# Redesigning a Nanobody Against UPF0178 Protein A2622_09365

The target is UPF0178 protein A2622_09365 from Bdellovibrionales.

Target sequence, numbered sequentially: MIQIYIDADACPVKEETYKVAARYQIKTYVVANQYQKVPLDSLVEMKVVSNDFDATDDWIVSQVTNRDIVITTDILLAERCVNKQARVISPKGTEFTEDNIGSAVSNRELMQNLRYTGDVRGGPAAMDKKARSQFLGKLDQVIQSLKKK

Starting nanobody, numbered sequentially: QVQLVESGGGSVQAGGSLRLSCAASGSISNLRGMAWFRQAPGKGREGVAVIHKSPTYNDAVKGRFTISQDNAKNTLYLQMNSLKPEDTAMYYCAAVGPKGKGGRKLDESSYEYWGQGTQVTVSS

Structure prediction before any mutation:
Amino acid sequence: MIQIYIDADACPVKEETYKVAARYQIKTYVVANQYQKVPLDSLVEMKVVSNDFDATDDWIVSQVTNRDIVITTDILLAERCVNKQARVISPKGTEFTEDNIGSAVSNRELMQNLRYTGDVRGGPAAMDKKARSQFLGKLDQVIQSLKKK
Amino acid sequence: QVQLVESGGGSVQAGGSLRLSCAASGSISNLRGMAWFRQAPGKGREGVAVIHKSPTYNDAVKGRFTISQDNAKNTLYLQMNSLKPEDTAMYYCAAVGPKGKGGRKLDESSYEYWGQGTQVTVSS
């Protein structure tokens, strides 16, 4: 049984994920330290975790299996999930794998965890249409791959 | 070995604004989060705002303060609007290392690295 876990504190592709997950009837957890409004759908569940630094990451890692998909920009969370053989996709549609995760961790910049910007600064919060389309295609591909097992 | 240097403090009248800056240098690639704390005279040090993937604010400053960053300068900012006399304090920049100490985002015991502080004084 495939389940999707969204690291939702700064995820720009929640709506895209809901659309694909609904097509495949896949249970989706939206995980954050503050409540976020989610669709009224029995397959979408809001999981609010404590306000501790590792609370989101620890909960997701405690739940995922090698049948599951994690959506995150957090390279350290991605590494922990890849080590449990879960499929991990960034919002830009790239997949973290055993082959690439070591290099990603080694090259991680300070700004990976500090790339969030306030409204006034106009940071990298928005994604263009191409990036969203790449994400949709990658998520669909990963789901189809997992269903063949 | 991380150095944090705050600037931008000063005196302002109630209702005014200030922007604090914190320049980070040294072994900064492994930091997991950065925050602003403040300490009023005779009081403990309290968390003001933290950025870890997304911002978290103390209830006392929500809607008035905004935490942000400039990736090109490795600098953390705190935009402080609608300042009140009770915002008067020494403001500190703080950061969490790769493993951190565990714990809550606004708890000072979670933070490994600290700046020297910059004074903010708000007169009535």

Every structure and outcome below is a computed prediction from a structure prediction model, and none has been checked by experiment.

Round 1. The substitutions are S29→F in CDR1, S54→W in CDR2 and Y111→V in CDR3. Together they are predicted to destabilize the complex, so the starting design remains the running best. Before the change, the binder's S29 grazes the target's R108, E109 and L110, S54 comes near D9, and Y111 rests against F53. The model places none of the three new side chains reliably. One plausible factor is that valine has no aromatic ring to offer F53, but the three changes cannot be separated.

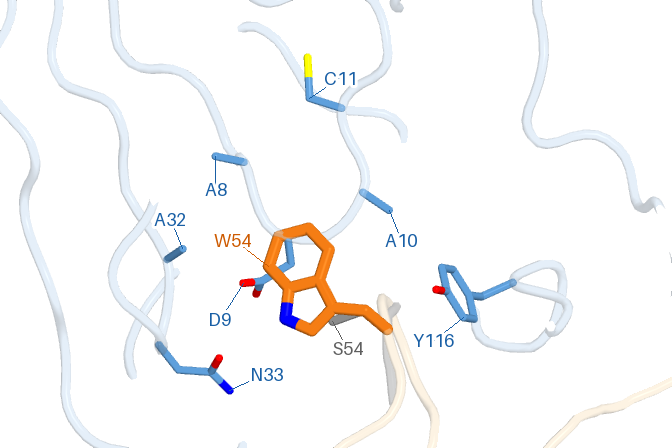
S54→W, with the old side chain in gray, the new one in orange and target residues including D9, A10 and N33 in blue. Throughout, dashed lines are the polar contacts of just the one model drawn; the text goes by what most predictions agree on, which may be fewer bonds.

Round 2. Two CDR1 substitutions, S29→K and G33→R, are tried on the same starting design. The pair is less likely to bind, by the model, and the running best does not change. S29 lies lightly against the target's R108, E109 and L110, while G33 has no lasting contact with the target. Neither replacement settles into a dependable position. Putting a long, charged side chain where glycine had none may be costly, though the round does not show which substitution does the harm.

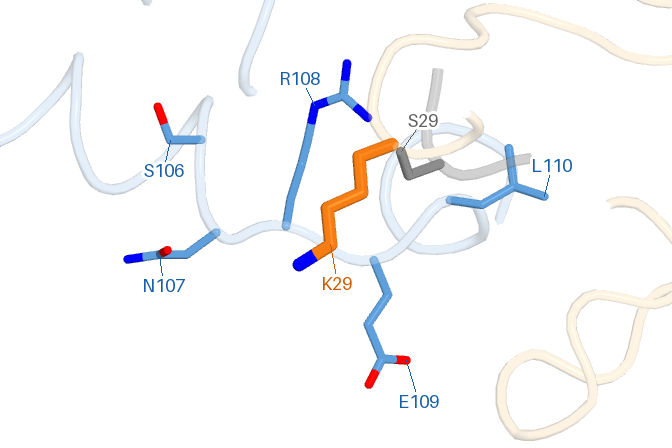
S29→K beside the target's R108, E109 and L110.

Round 3. L31→P in CDR1 is combined with P98→F in CDR3. The modelled interface improves, and this design becomes the running best. The binder's L31 had rested against the target's L110, and P31 has no stable partner. At position 98 the reverse happens: proline touched nothing consistently, whereas F98 lies against the target's L76. The binder also settles differently on the target, and framework residue Q69 loses its contact with L114. A large nonpolar ring meeting a leucine is a likely source of the gain, but L31→P came with it and may contribute.

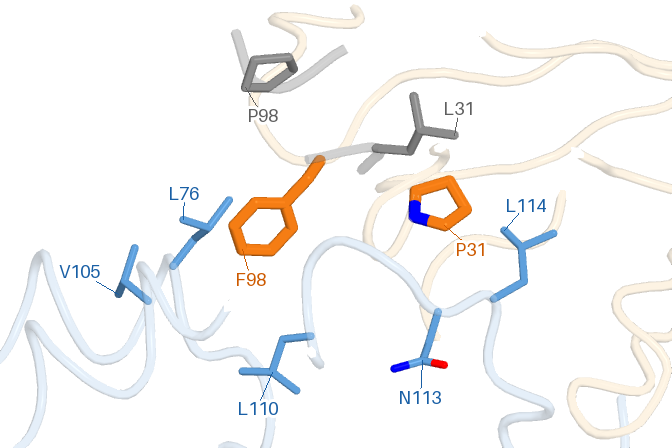
P98→F and L31→P, with the target's L76, V105, L110 and L114.

Round 4. Two neighboring CDR1 positions change, G33→W and M34→I. The calculation strongly disfavors the pair, and the round 3 design stays as the running best. G33 sits close to the target's F53 with only slight contact, and M34 has no regular target partner. Neither new side chain is placed with confidence. Tryptophan is far larger than glycine, so crowding is a reasonable suspicion, but M34→I cannot be excluded as a cause.

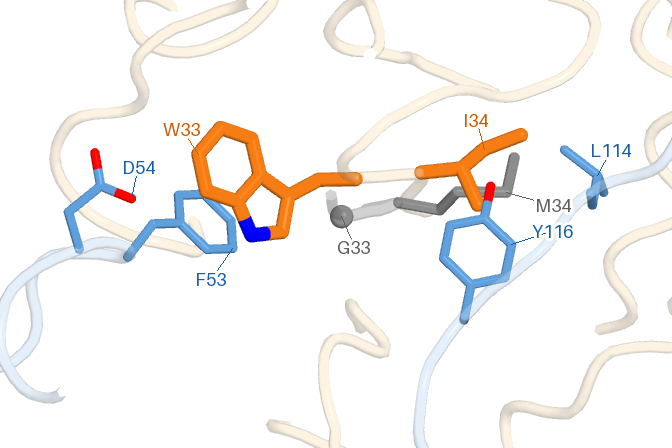
G33→W and M34→I near the target's F53, D54 and L114.

Round 5. The only substitution is H52→M in CDR2. It is expected to hurt, and the running best is kept. The binder's H52 lies against the target's F53, and M52 does the same. The side chain of N30 even gains a hydrogen bond to the backbone of R108. The contacts therefore do not account for the loss. Histidine's aromatic ring, which methionine lacks, may suit F53 better.

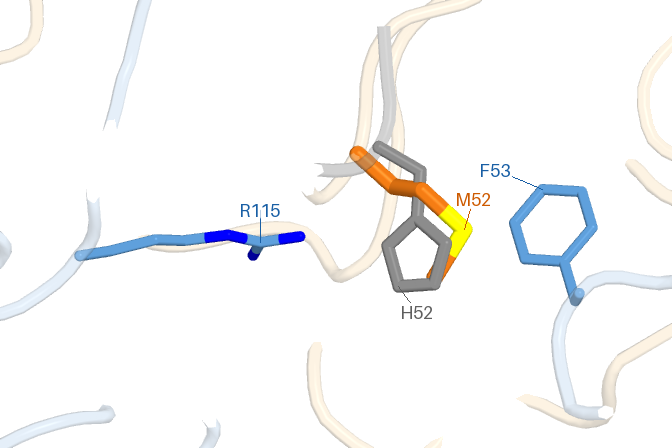
H52→M, shown with the target's F53 and R115.

Round 6. N30→D in CDR1 and Y111→Q in CDR3 are introduced together. The complex is predicted to be strongly destabilized, and the running best stands. N30 had brushed the target's M111 and N113, and Y111 had rested on F53. Both replacements lack a trustworthy placement. Glutamine, like the valine of round 1, gives F53 no aromatic partner, which may be part of the problem. N30→D could matter as well.

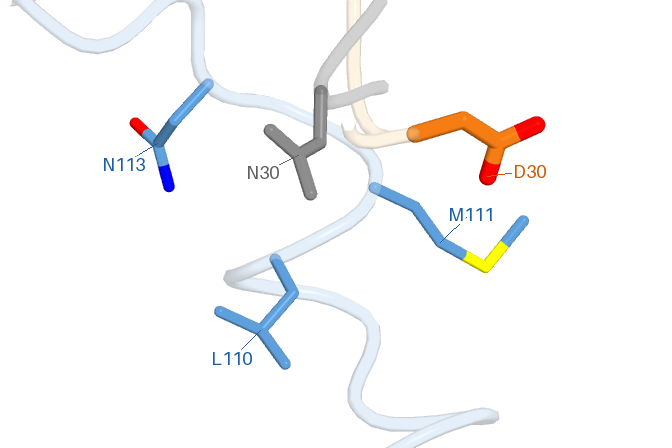
N30→D, laid onto the earlier design's pose, with the target's L110, M111 and N113.

Round 7. K105→R in CDR3 is tested alone. By the model it makes essentially no difference, and the running best is retained. K105 shares a backbone-to-backbone hydrogen bond with the target's N51 and lies along N51, D52 and F53. R105 keeps all of this, reaches N33, forms a salt bridge with D9, and adds a side-chain hydrogen bond to the backbone of N51. The binder's pose moves somewhat. Both side chains are positively charged, which probably explains why the swap is tolerated, though the extra contacts bring no computed gain.

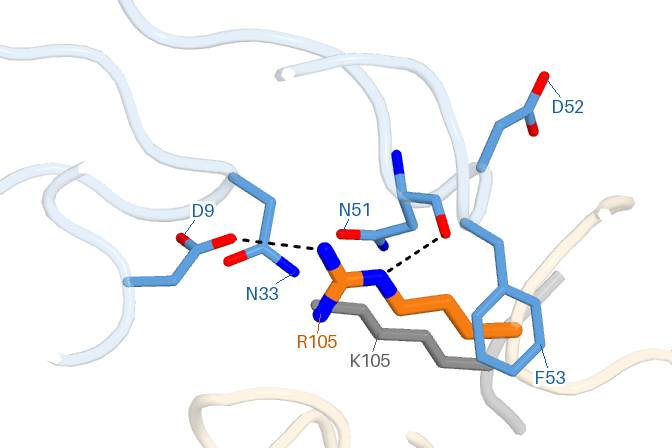
K105→R among the target's D9, N33, N51, D52 and F53.

Round 8. The single substitution is V96→I in CDR3. It is favored by the calculation and becomes the new running best. Residue 96 rests against the target's F53 both before and after. Elsewhere, M34 now meets L114, and the side chains of N30 and N74 hydrogen-bond to the backbones of R108 and L114 respectively. Isoleucine is slightly larger than valine and just as nonpolar, so fuller contact with F53 is a likely reason.

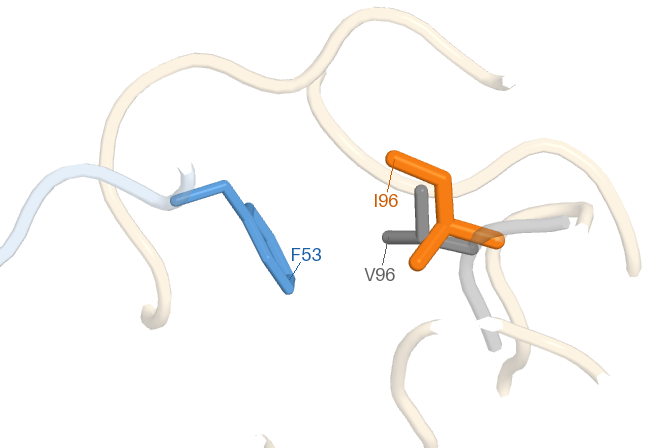
V96→I against the target's F53.

Round 9. F98→Y alters one CDR3 residue. The modelled interface deteriorates, so F98 stays in the running best. F98 touches the target's I75, L76, R108 and E109; Y98 keeps I75 and L76 but exchanges the other two for V105 and M111. The pose shifts as well. N30 now bonds to R115 rather than to the backbone of R108, R104 gains a salt bridge with D52, and A24 and P31 both lose L114. Tyrosine's polar hydroxyl is probably less at home in these largely nonpolar surroundings.

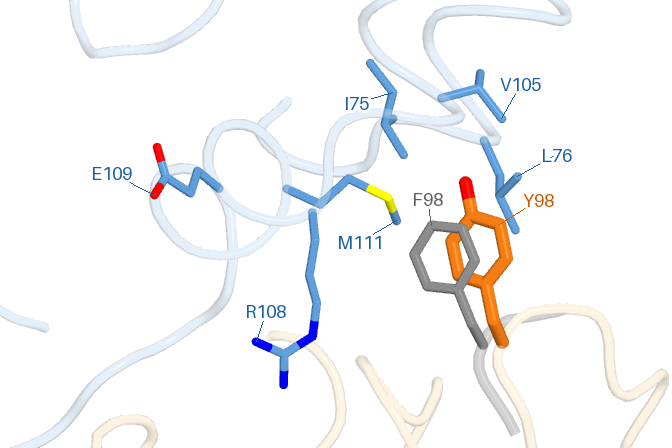
F98→Y, with the target's I75, L76, V105, R108, E109 and M111.

Round 10. Three loops change at once: G33→E in CDR1, P55→A in CDR2 and R104→K in CDR3. The combination is much less likely to bind, by the model, and the running best is unchanged. G33 had slight contact with the target's F53, P55 with Q34, and R104 with N51, D52 and F53. None of the new side chains is confidently positioned. Glutamate's negative charge may be unwelcome near the target's D52 and D54, but the round does not isolate it.

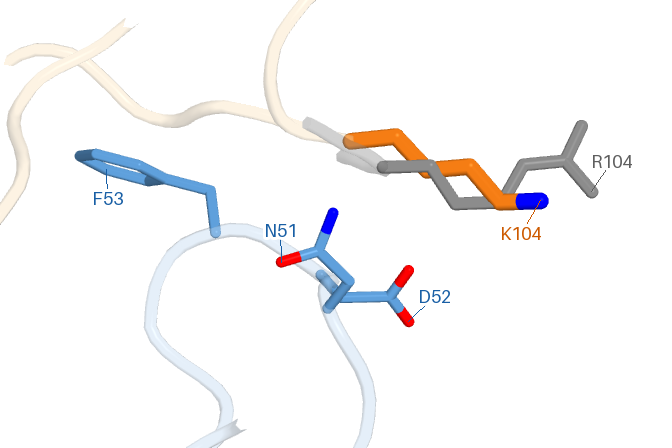
R104→K beside the target's N51, D52 and F53.

Round 11. I51→V in CDR2 is paired with S110→Q in CDR3. The pair is expected to hurt badly, and the running best remains. I51 has no persistent contact with the target, whereas the small S110 sits against F53. Neither new residue is modelled with any certainty. Glutamine is bulkier than serine and may crowd F53, though the effect of I51→V is not known separately.

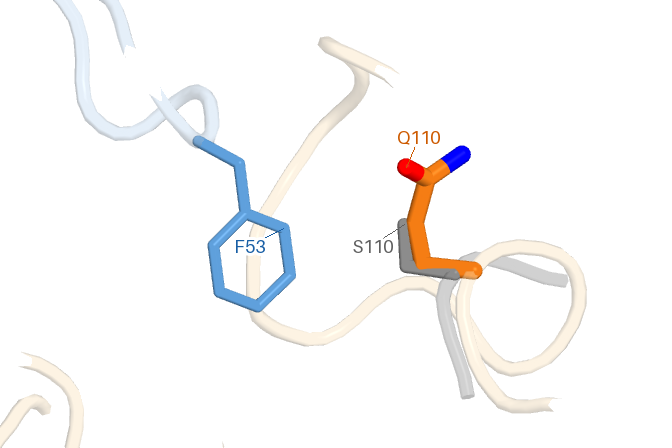
S110→Q next to the target's F53.

Round 12. The substitutions are G33→M in CDR1, with F98→R and R104→T in CDR3. The calculation disfavors them heavily, and the running best holds. F98 occupies the site formed by the target's I75, L76, R108 and E109, while G33 and R104 make only light contact around F53. All three replacements lack a reliable position. Arginine is charged where phenylalanine was nonpolar, a poor match for I75 and L76, but the blame cannot be assigned to it alone.

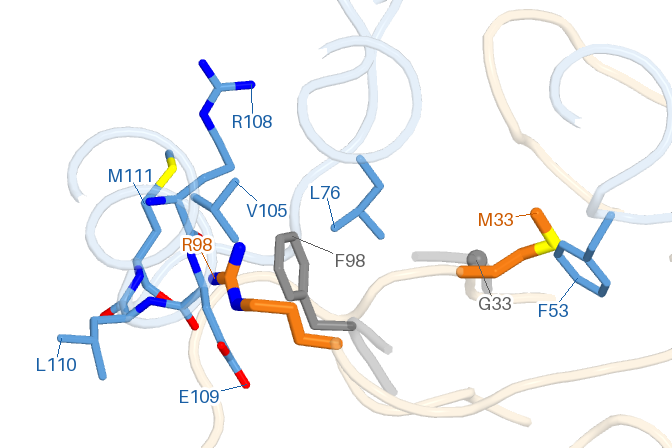
F98→R and G33→M, laid onto the earlier design's pose, with target residues including F53, L76, R108 and E109.

Round 13. This round combines P55→T in CDR2 with G97→S and R104→N in CDR3. The three are predicted to stabilize the complex, and the result is the new running best. T55 lightly touches the target's Q34, as P55 did, and also R121. Residue 97 has no stable contact in either form. At position 104, loose contact with N51, D52 and F53 gives way to a hydrogen bond from the binder's backbone to D52, and framework residue N71 now meets R115. The clearest local change is at 104, but the improvement belongs to the set.

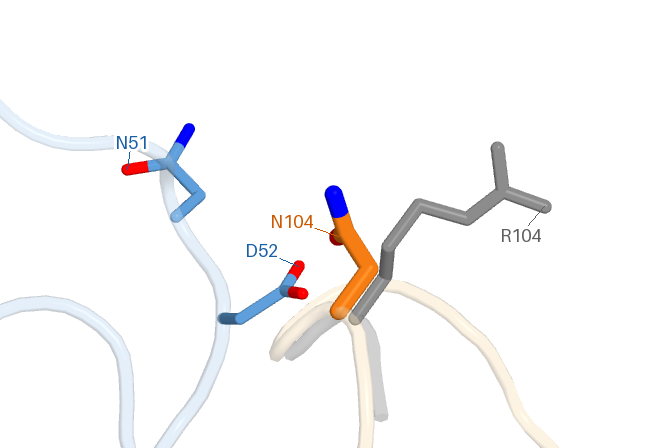
R104→N with the target's N51 and D52.

Round 14. G26→V in CDR1, T55→S in CDR2 and K105→Y in CDR3 are made together. The modelled interface deteriorates sharply, leaving the round 13 design as the running best. G26 has no regular target contact and T55 only a slight one, while K105 bonds through its backbone to N51 and lies along N51, D52 and F53. The new side chains have no dependable placement. Tyrosine lacks the positive charge that lysine and arginine can offer this acidic area, which may matter here, although the other two substitutions are not ruled out.

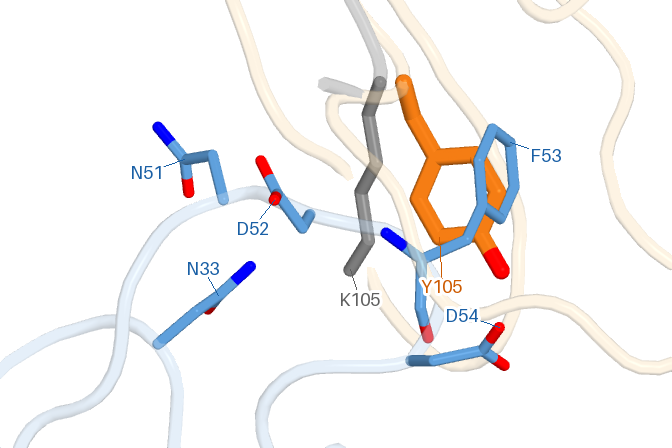
K105→Y, laid onto the earlier design's pose, with the target's N33, N51, D52, F53 and D54.

Round 15. S29→E in CDR1 is joined by K99→R in CDR3. The predicted binding is practically unchanged, and the running best is not replaced. S29 had skimmed the target's E109 through N113, and E29 keeps only a slight touch on E109. K99 both rests against E109 and forms a salt bridge with it; R99 keeps the salt bridge alone. N30 gains contact with N113 but loses its hydrogen bond to the backbone of R108. The positive charge retained opposite E109 fits the level result.

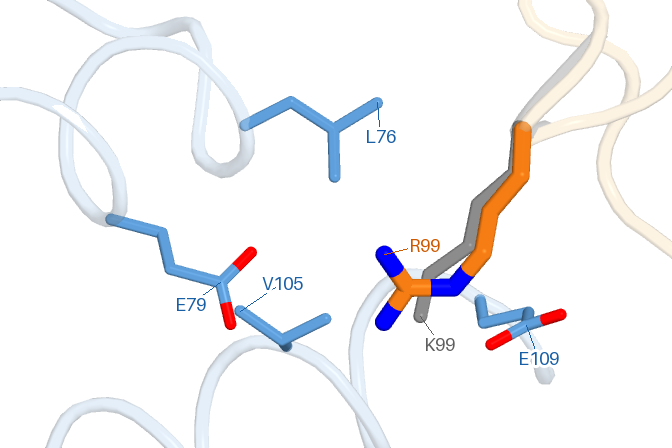
K99→R with the target's L76, E79, V105 and E109.

Round 16. The substitutions are G26→H and S27→T in CDR1, and G102→L in CDR3. As a group they are predicted to destabilize the complex severely, so the running best carries on. Positions 26 and 27 have no lasting target contact before or after. G102 had skimmed the target's F53 and D54, and L102 now presses on D54, while the backbone hydrogen bond from N104 to D52 disappears. A nonpolar leucine is a poor partner for a charged aspartate, a possible cause that the grouping leaves unproven.

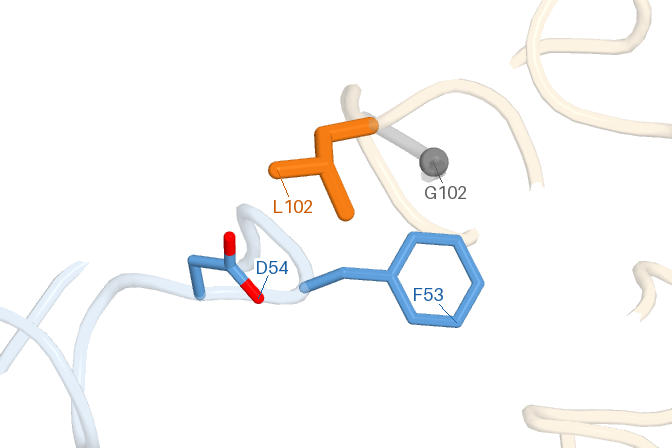
G102→L beside the target's F53 and D54.

Round 17. G33→Y in CDR1 is combined with I51→L and K53→M in CDR2. The set is far less likely to bind, by the model, and the running best is again kept. Y33 rests on the target's F53, and residue 51 stays without a steady partner. K53 had formed salt bridges with D7, D57 and D74; M53 touches only T73 and D74. R32 gains a salt bridge with D57 and contact with L76, and N30 reaches R115, but R32 and H52 leave F53 and N71 leaves R115. Losing a positive charge among three aspartates is the likeliest explanation, though not an isolated one.

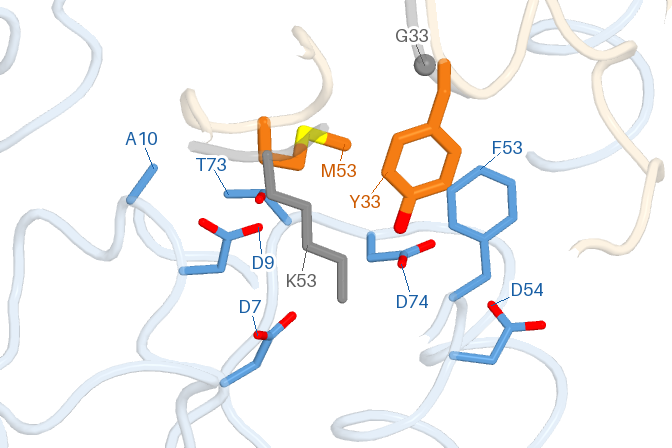
K53→M and G33→Y, with target residues including D7, F53, D54 and D74.

The best design overall is the one from round 13, which the model expects to bind far better than the starting nanobody. Its interface is predicted with moderate confidence.

Final nanobody: QVQLVESGGGSVQAGGSLRLSCAASGSISNPRGMAWFRQAPGKGREGVAVIHKSTTYNDAVKGRFTISQDNAKNTLYLQMNSLKPEDTAMYYCAAISFKGKGGNKLDESSYEYWGQGTQVTVSS

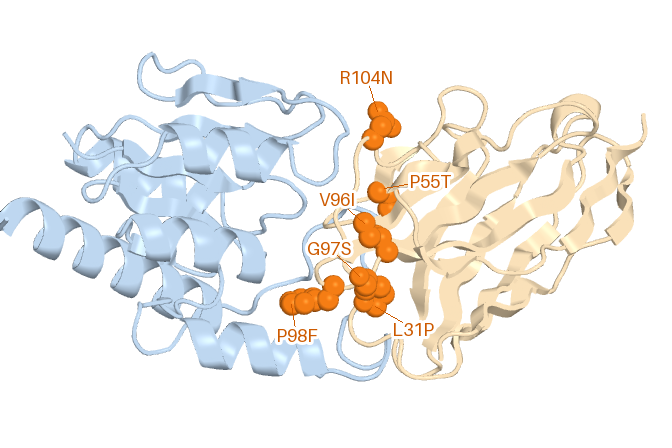
The whole final complex, with the target in pale blue, the binder in pale orange and the side chains that differ from the start as orange spheres.

What does this target want from a binder? The predictions favor three kinds of contact. The first is a snug, partly aromatic surround for the target's F53, supplied by the binder's H52, I96, S110 and Y111. H52→M alone is disfavored and V96→I alone is favored; the rounds that replace Y111 or S110 also do worse, but always with other changes present.

The second is a nonpolar aromatic side chain at position 98, facing the target's I75 and L76. Phenylalanine is preferred there to tyrosine in a direct comparison, and arginine appears only in a failing group.

The third is positive charge facing the target's acids: K53 toward D7, D57 and D74, R32 toward D54, K99 toward E109, and K105 near D52. Arginine serves as well as lysine at 105 and, in a paired test, seems acceptable at 99. Position 104 looks better suited to asparagine, whose backbone bonds to D52, but that evidence comes from a group.

The predictions also suggest leaving G33 alone, since arginine, tryptophan, glutamate, methionine and tyrosine all appear there in losing combinations. With the same caution, avoid nonpolar side chains facing the aspartates, as at 53 and 102, and avoid giving up the positive charge at 105.